Designing a minibinder against a bacterial HTH arsR-type domain-containing protein

The starting design is a 91-residue minibinder that lays its third helix across its target, a bacterial HTH arsR-type domain-containing protein. All structures and binding outcomes here are computed predictions, not experimental measurements.

Target sequence: MDAIQTVKALGALAHETRLSVFRMLVQAGPEGLTPGVIAETLEMPAPPLSFHLKELTQAGLIVARPEGRKIHYSANFTAMNELVGYLTENCCGGQACEVDAAGAACC

Starting design: GLIVNKLLNRSMEFLDKNGIDSERFAKAFYEVVEGEYAPDFTSAEDIADFLIHMFAFRIEELGEAGEVSDKRAIRLRKEFEELLESVVANQ

Folding the sequences together gives this model.
């Protein structure tokens, strides 16, 4: 992930609704959710949700997968890991930075 | 502006041809673009992508209501996407 793509991803997440949708899809795992389930959970109308799903998809943070008449959206875990990796790369004055499950700060 | 109207009009023609309420679709579009979300579209492709996501959600709703079969839904989604991509490509 380069700086341009990183800015695009951060811009897409810099919205309360889009952050909620993204976290919901991360928690749902690889199977994802349909727009109907997302809309019901967030109690929001279909048109604004469709706009937010477009923004997240264009940023590469979620992936749409057609399955019959339905579309399942799922988090792009590779993109998520690359975003975190870009933000923490060469931290602490160029020393190697550990980004582990414990969330330990290297500084 | 002009490309927004072209993309929306082509979308409505497609829906009308396929027996889907185009006035409802247009109303939903304007509620987003003229409402508090007021998106700042950056290109024709950006507008087309929004319309494609809207249509996909609408097809899911129609399928849940029993108004469109799975086979028809798959075909219409693909055809709608191809239509709008063609409109964008000819800009």
């Amino acid at each position: 992930m380069d700086a341009i793509q990183t800015v695009k991803a951060l811009g897409a997440l810099a919205h309360e609704t889009r952050l909620s949708v993204f976290r919901m899809l991360v928690q749902a795992g690889p199977e994802g959710l349909t727009p109907g389930v997302i809309a019901e959970t967030l109690e929001m109308p279909a048109p604004p949700l469709s706009f937010h799903l477009k923004e997240l998809t264009q940023a590469g943070l979620i992936v749409a997968r057609p399955e019959g008449r339905k579309i399942h959206y799922s988090a792009n875990f590779t993109a998520m890991n690359e975003l975190v990796g870009y933000l923490t790369e060469n931290c602490c004055g160029g020393q190697a930075c550990e980004v582990d499950a414990a969330g330990a700060a290297c500084c | 502006g002009l490309i927004v109207n072209k993309l929306l009009n082509r979308s409505m023609e497609f829906l009308d041809k396929n027996g889907i309420d185009s006035e409802r679709f247009a109303k939903a579009f304007y509620e987003v673009v003229e409402g508090e979300y007021a998106p700042d579209f950056t290109s024709a492709e950006d507008i087309a992508d929004f319309l494609i996501h809207m249509f996909a959600f609408r097809i899911e709703e129609l399928g849940e209501a029993g108004e469109v079969s799975d086979k028809r839904a798959i075909r219409l989604r693909k055809e709608f996407e191809e239509l709008l991509e063609s409109v964008v490509a000819n800009q």

Along that helix, binder Asp46, Asp49, Phe50 and His53 meet a helical stretch of the target from Ser50 to Gln58, while binder Phe57 rests against target Pro35, Gly36, Ala39 and Ala46. The binder's second helix and the following loop cover target Pro47, Pro48 and Phe51, and its fourth helix meets the target loop at Gly68 and Arg69. Each mutant is compared with the parent sequence, meaning the best design so far.

Binder Ala28, in the second helix, rests on target Pro47. Is the Ala28 to Gly mutant predicted to bind less well than the parent sequence?

Prediction: No, it binds far better, and the edit is carried forward. Gly28 only grazes Pro47, while binder Met54 gains contact with target Ser50 and binder Glu60 gains a backbone hydrogen bond with target Arg69. Removing the methyl group may let the binder settle more closely around the rigid proline.

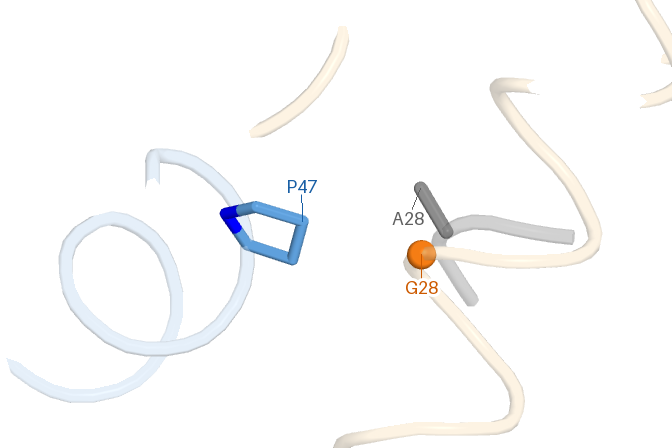
Ala28 to Gly beside target Pro47, with the old side chain in gray, the new residue in orange and the target in blue. Here and below, any dashes link polar atoms that lie close in one sampled model; the description keeps to bonds found in a majority of the models.

Binder Asp49, in the third helix, lies against target Lys54 and hydrogen bonds to target Gln58. Suppose Asp49 to Tyr is introduced: what is expected to happen to binding?

Prediction: It probably weakens greatly. Tyr49 still touches Lys54, but the bond to Gln58 disappears, and binder Phe50 loses contact with Lys54. A small acidic group seems to suit these polar neighbors better than a bulky ring.

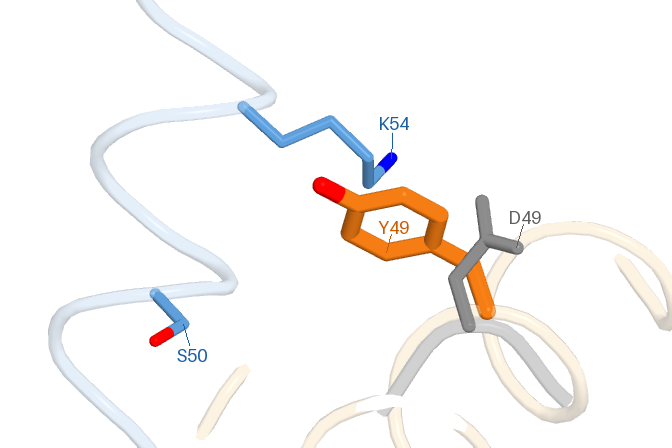
Asp49 to Tyr near target Ser50 and Lys54, with the old binder overlaid on the new pose.

Binder Met54, in the third helix, contacts target Ser50. What effect does Met54 to Tyr have on modelled affinity?

Prediction: Affinity decreases sharply. Tyr54 meets target Pro47, the binder shifts position, and binder Val32 comes away from target Pro47 and Phe51. The rigid ring probably cannot fit where the flexible methionine does.

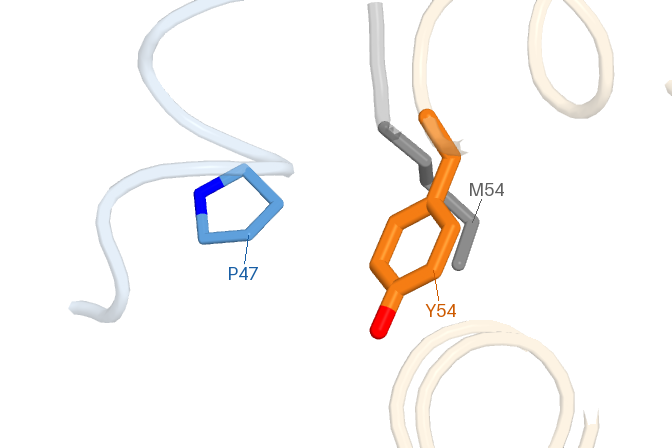
Met54 to Tyr near target Pro47, with the old binder overlaid on the new pose.

Binder Phe41, in the loop before the third helix, only brushes target Phe51 and Lys54. Is the Phe41 to Tyr mutant predicted to be a stronger binder?

Prediction: No, it binds about as well, and the edit is not kept. Tyr41 makes no lasting target contact, suggesting a peripheral position. The salt bridge from binder Asp46 to target Lys54 also disappears, without evident net cost.

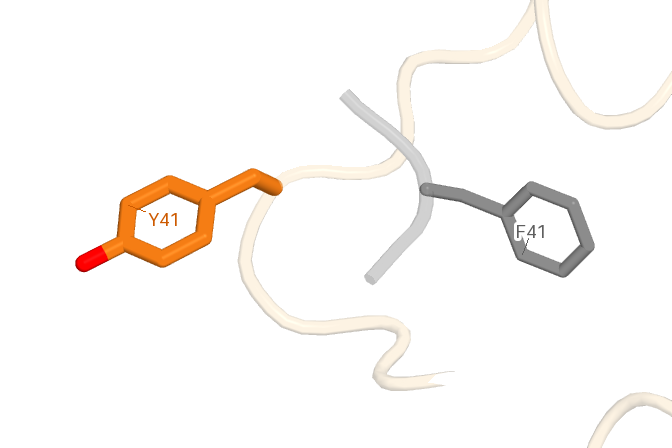
Phe41 to Tyr, with the old binder overlaid on the new pose and no target residue close enough to draw.

Binder Arg77, in the fourth helix, hydrogen bonds to the backbone of target Gly68 and Arg69 and leans on target Ile71. How does computed binding shift, if at all, with Arg77 to Ser?

Prediction: It shifts downward. Ser77 has no stable hold on the target, and binder Glu60 loses contacts with target Arg69 and Lys70. Serine is probably too short to reach the loop backbone that accepts arginine's hydrogen bonds.

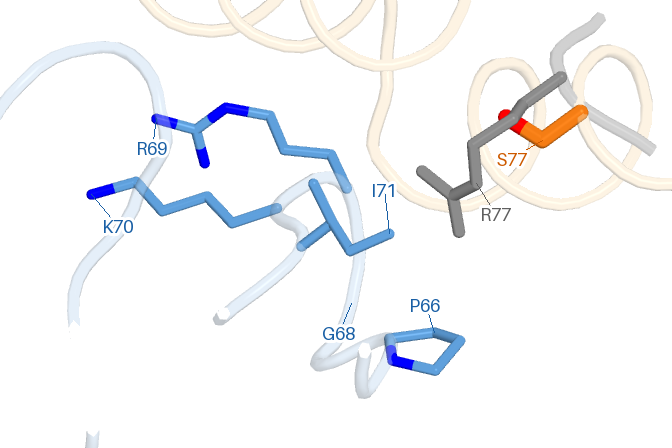
Arg77 to Ser with target Pro66, Gly68, Arg69, Lys70 and Ile71.

Binder Gly28 makes only glancing contact with target Pro47. Is the Gly28 to Asp mutant expected to bind less well than the parent sequence?

Prediction: Yes, less well. Asp28 presses against Pro47, and the contacts that came with glycine, binder Met54 to target Ser50 and binder Glu60 to target Arg69, are lost. Alanine and aspartate both fare worse than glycine, suggesting that a side chain here gets in the way.

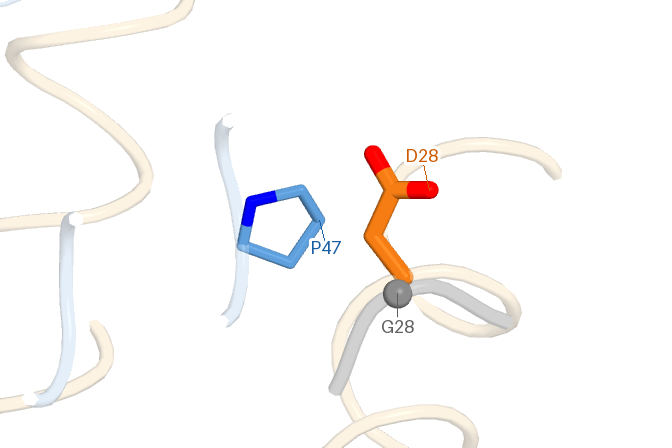
Gly28 to Asp beside target Pro47.

Binder Met54 sits against target Ser50 in the parent sequence. Suppose Met54 to Glu is introduced: what happens to predicted binding?

Prediction: It probably becomes much weaker. Glu54 only skims target Pro47 and Ser50, and although new contacts form elsewhere, binder Glu60 and Glu64 lose their bonds to target Arg69. A carboxylate is costly to shield from water, which may make it a poor substitute for nonpolar methionine.

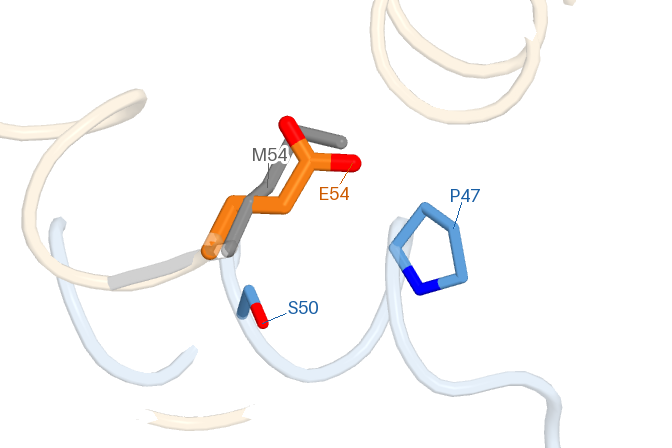
Met54 to Glu near target Pro47 and Ser50.

Binder Ala56, in the third helix, scarcely reaches target Ile71. How does Ala56 to Trp affect computed affinity?

Prediction: Affinity increases, and this mutant becomes the parent sequence, with Gly28 retained. Trp56 lies against Ala64 and Ile71 on the target's strands. Nearby contacts rearrange, with binder Glu60 giving up a hydrogen bond to target Thr34 and settling against target Pro35 and Ile71. The large indole ring likely helps by covering a nonpolar patch that alanine leaves open.

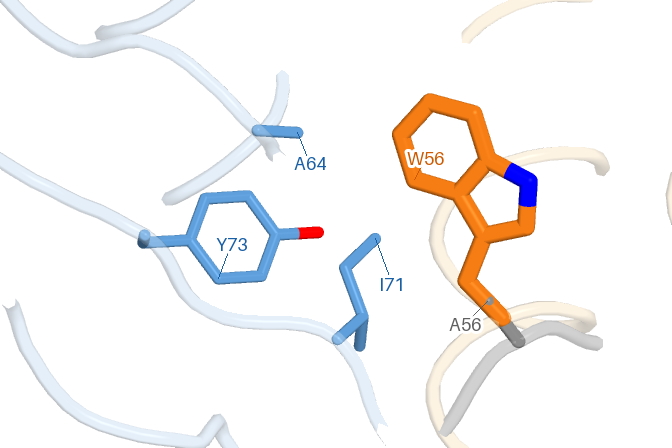
Ala56 to Trp with target Ala64, Ile71 and Tyr73.

Binder Glu64, in the third helix, now only grazes target Lys70. Is the Glu64 to Lys mutant expected to bind more strongly?

Prediction: No, it binds about as well, so Glu64 stays. Lys64 forms no persistent target contact. Tolerance of the reversed charge suggests that the starting design's salt bridge here is not needed in this parent sequence.

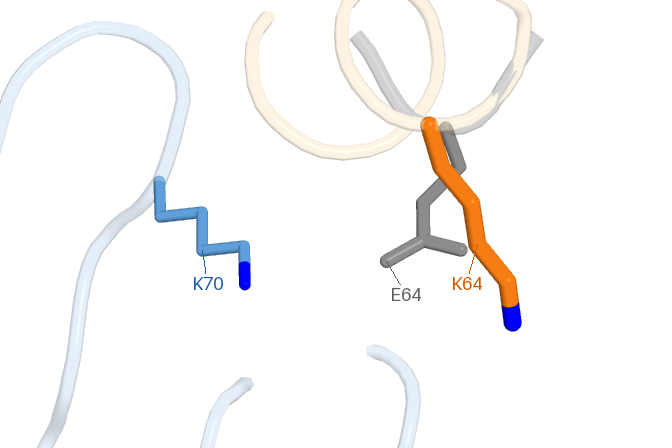
Glu64 to Lys near target Lys70.

Binder Tyr37, in the loop after the second helix, rests on target Pro48 and His52. Which way, if any, does predicted binding move with Tyr37 to Gln?

Prediction: It does not move appreciably, and the parent sequence stands. Gln37 lets go of the target, while binder Phe41 gains contact with target Phe51. The tyrosine's contacts appear either to contribute little or to be easily compensated.

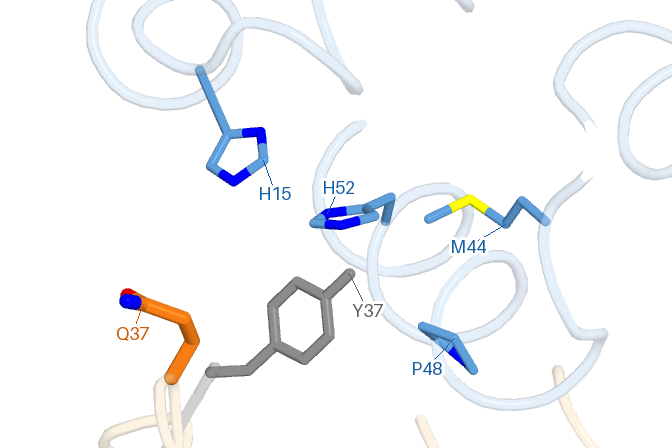
Tyr37 to Gln with target His15, Met44, Pro48 and His52.

Binder Glu34, in the second helix, has no consistent contact with the target. Is the Glu34 to Asp mutant predicted to bind less well than the parent sequence?

Prediction: No, about as well, and the edit is left behind. Asp34 also stays clear of the target, so shortening the side chain while keeping its charge probably leaves the interface undisturbed.

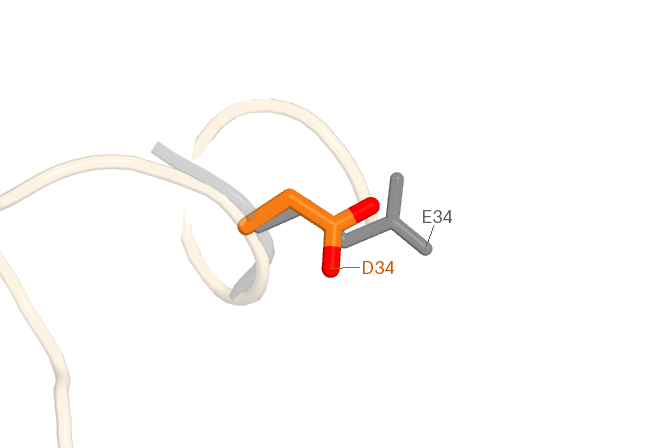
Glu34 to Asp, with no target residue close enough to draw.

Binder Glu60, in the third helix, touches target Pro35 and Ile71. Suppose Glu60 to Gln is introduced: what happens to modelled binding?

Prediction: Probably little changes, and Glu60 is retained. Gln60 contacts target Thr34, Pro35 and Lys70 and hydrogen bonds to the backbone of target Ile71. A neutral side chain of similar shape serves about equally, so the negative charge seems dispensable.

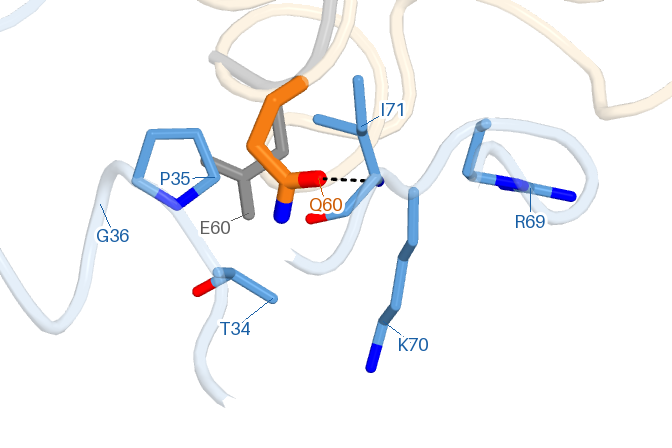
Glu60 to Gln with target Thr34, Pro35, Gly36, Arg69, Lys70 and Ile71.

Binder Ile74, in the fourth helix, lies against target Gly68. What is the predicted effect of Ile74 to Glu on affinity?

Prediction: There is no discernible effect, and Ile74 stays. Glu74 keeps the contact and adds a hydrogen bond to the Gly68 backbone. That bond may do little more than replace bonds to water.

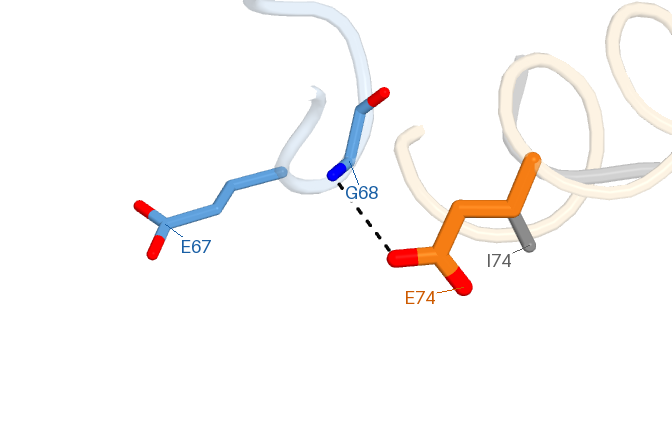
Ile74 to Glu beside target Glu67 and Gly68.

Binder Phe41 still makes only light contact with target Phe51 and Lys54. Is the Phe41 to His mutant computed to be a stronger binder?

Prediction: No, it binds about as well and is not adopted. Like tyrosine here, His41 finds no regular partner, again suggesting a peripheral role. Target Phe51 trades contact with binder Pro39 for contact with binder Tyr37.

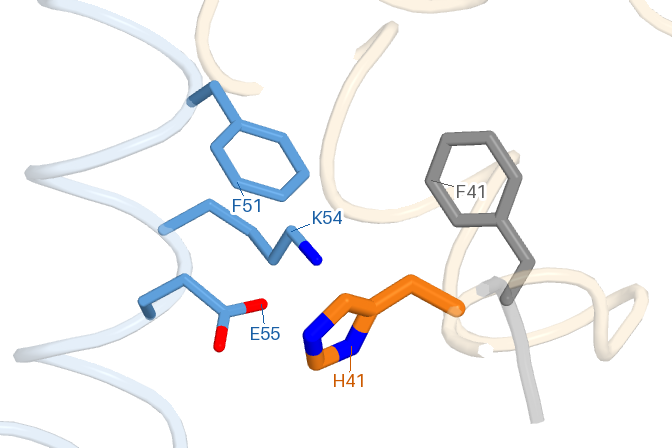
Phe41 to His near target Phe51, Lys54 and Glu55.

Binder His53, in the third helix, sits among target Ser50, Lys54, Thr57 and Tyr73, and hydrogen bonds to that tyrosine. How is binding expected to shift, if at all, with His53 to Asp?

Prediction: It shifts far downward. The mutant cannot be placed reliably on the target, so its contacts are unknown. Judging from the parent sequence, aspartate may fail to fill the ring's space while bringing a charge into the middle of the interface.

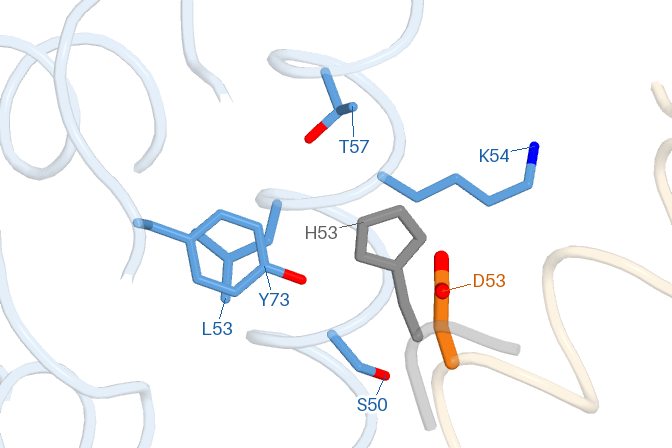
His53 to Asp with target Ser50, Leu53, Lys54, Thr57 and Tyr73.

Binder Glu60 rests on target Pro35 and Ile71. Is the Glu60 to Lys mutant predicted to bind less well than the parent sequence?

Prediction: Yes, far less well. Lys60 holds no stable target contact, the binder changes position, and binder Val32 leaves target Pro47 and Phe51. Since glutamine is tolerated, the likely cause is the longer, positively charged side chain near target Arg69 and Lys70, more than the loss of the acid.

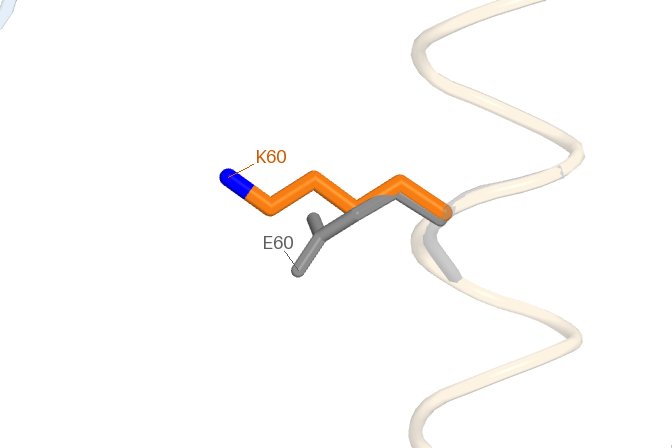
Glu60 to Lys, with the old binder overlaid on the new pose and no target residue close enough to draw.

Binder Tyr37 contacts target Pro48 and His52. Suppose Tyr37 to Thr is introduced: what is expected of binding?

Prediction: It probably changes very little, and Tyr37 remains. Thr37 does not steadily engage the target. Together with the glutamine mutant, this suggests that the loop does not need an aromatic ring here.

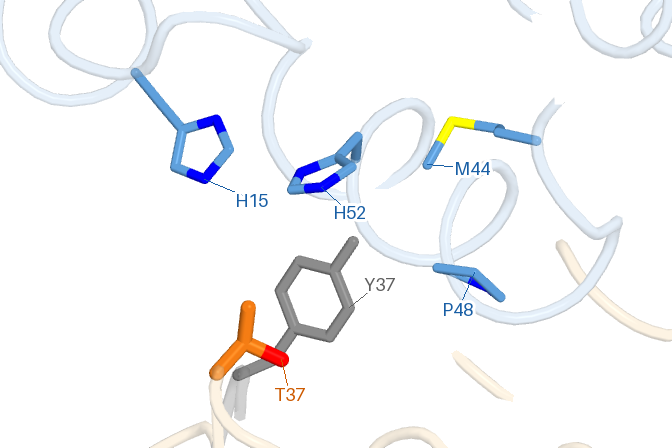
Tyr37 to Thr with target His15, Met44, Pro48 and His52.

Binder Glu61, in the third helix, just brushes target Ala46. What does Glu61 to Lys do to modelled affinity?

Prediction: It has no discernible effect, and the edit is not kept. Lys61 makes no sustained target contact, so this position probably has enough access to water to carry either charge.

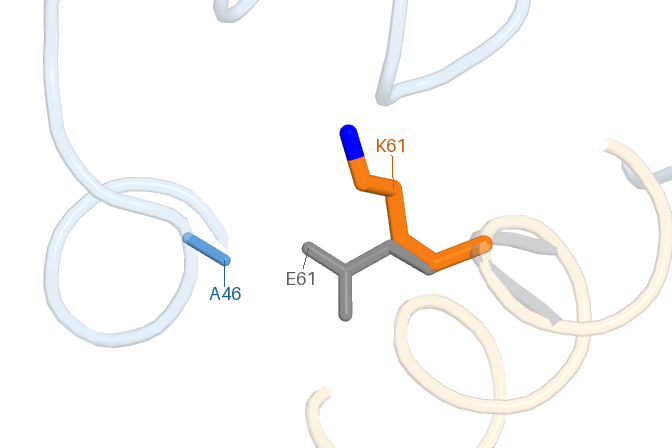
Glu61 to Lys near target Ala46.

The best design overall carries Ala28 to Gly and Ala56 to Trp. It is predicted to bind far better than the starting design, and its interface is modelled with confidence.

Final design: GLIVNKLLNRSMEFLDKNGIDSERFAKGFYEVVEGEYAPDFTSAEDIADFLIHMFWFRIEELGEAGEVSDKRAIRLRKEFEELLESVVANQ

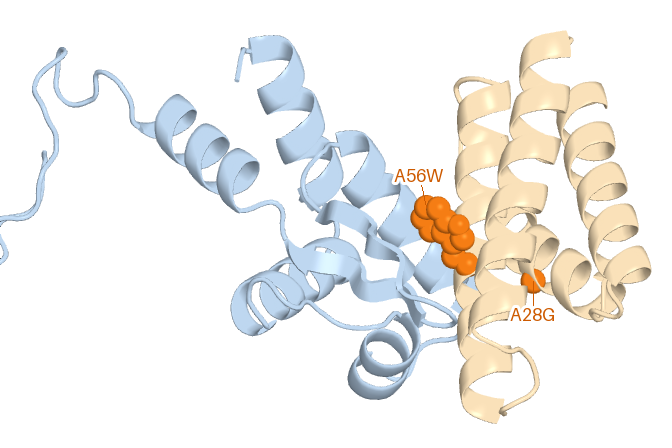
The final complex, with the target pale blue, the binder pale orange and the changed residues, Gly28 and Trp56, as orange spheres.

The predictions favor a binder whose third helix fits closely against this target. That helix does best with Asp49 bonding to target Gln58, His53 bonding to target Tyr73, flexible, nonpolar Met54 beside target Ser50, and large, aromatic Trp56 over target Ala64 and Ile71. Binder position 60 accepts glutamate or glutamine. On the binder's flanks, the predictions favor Gly28, which appears to leave room for target Pro47, and Arg77, a long hydrogen bond donor that reaches the target backbone at Gly68. Binder Val32, Phe50 and Phe57 supply nonpolar contacts, and binder Asp46 and Asp70 form salt bridges with target Lys54 and Arg69, though no mutant tests these five directly.

The edits tried at binder positions 34, 37, 41, 61, 64 and 74 make little predicted difference. The predictions argue against alanine or aspartate at 28, tyrosine at 49 or 54, an acid at 53 or 54, lysine at 60, and a side chain as short as serine at 77.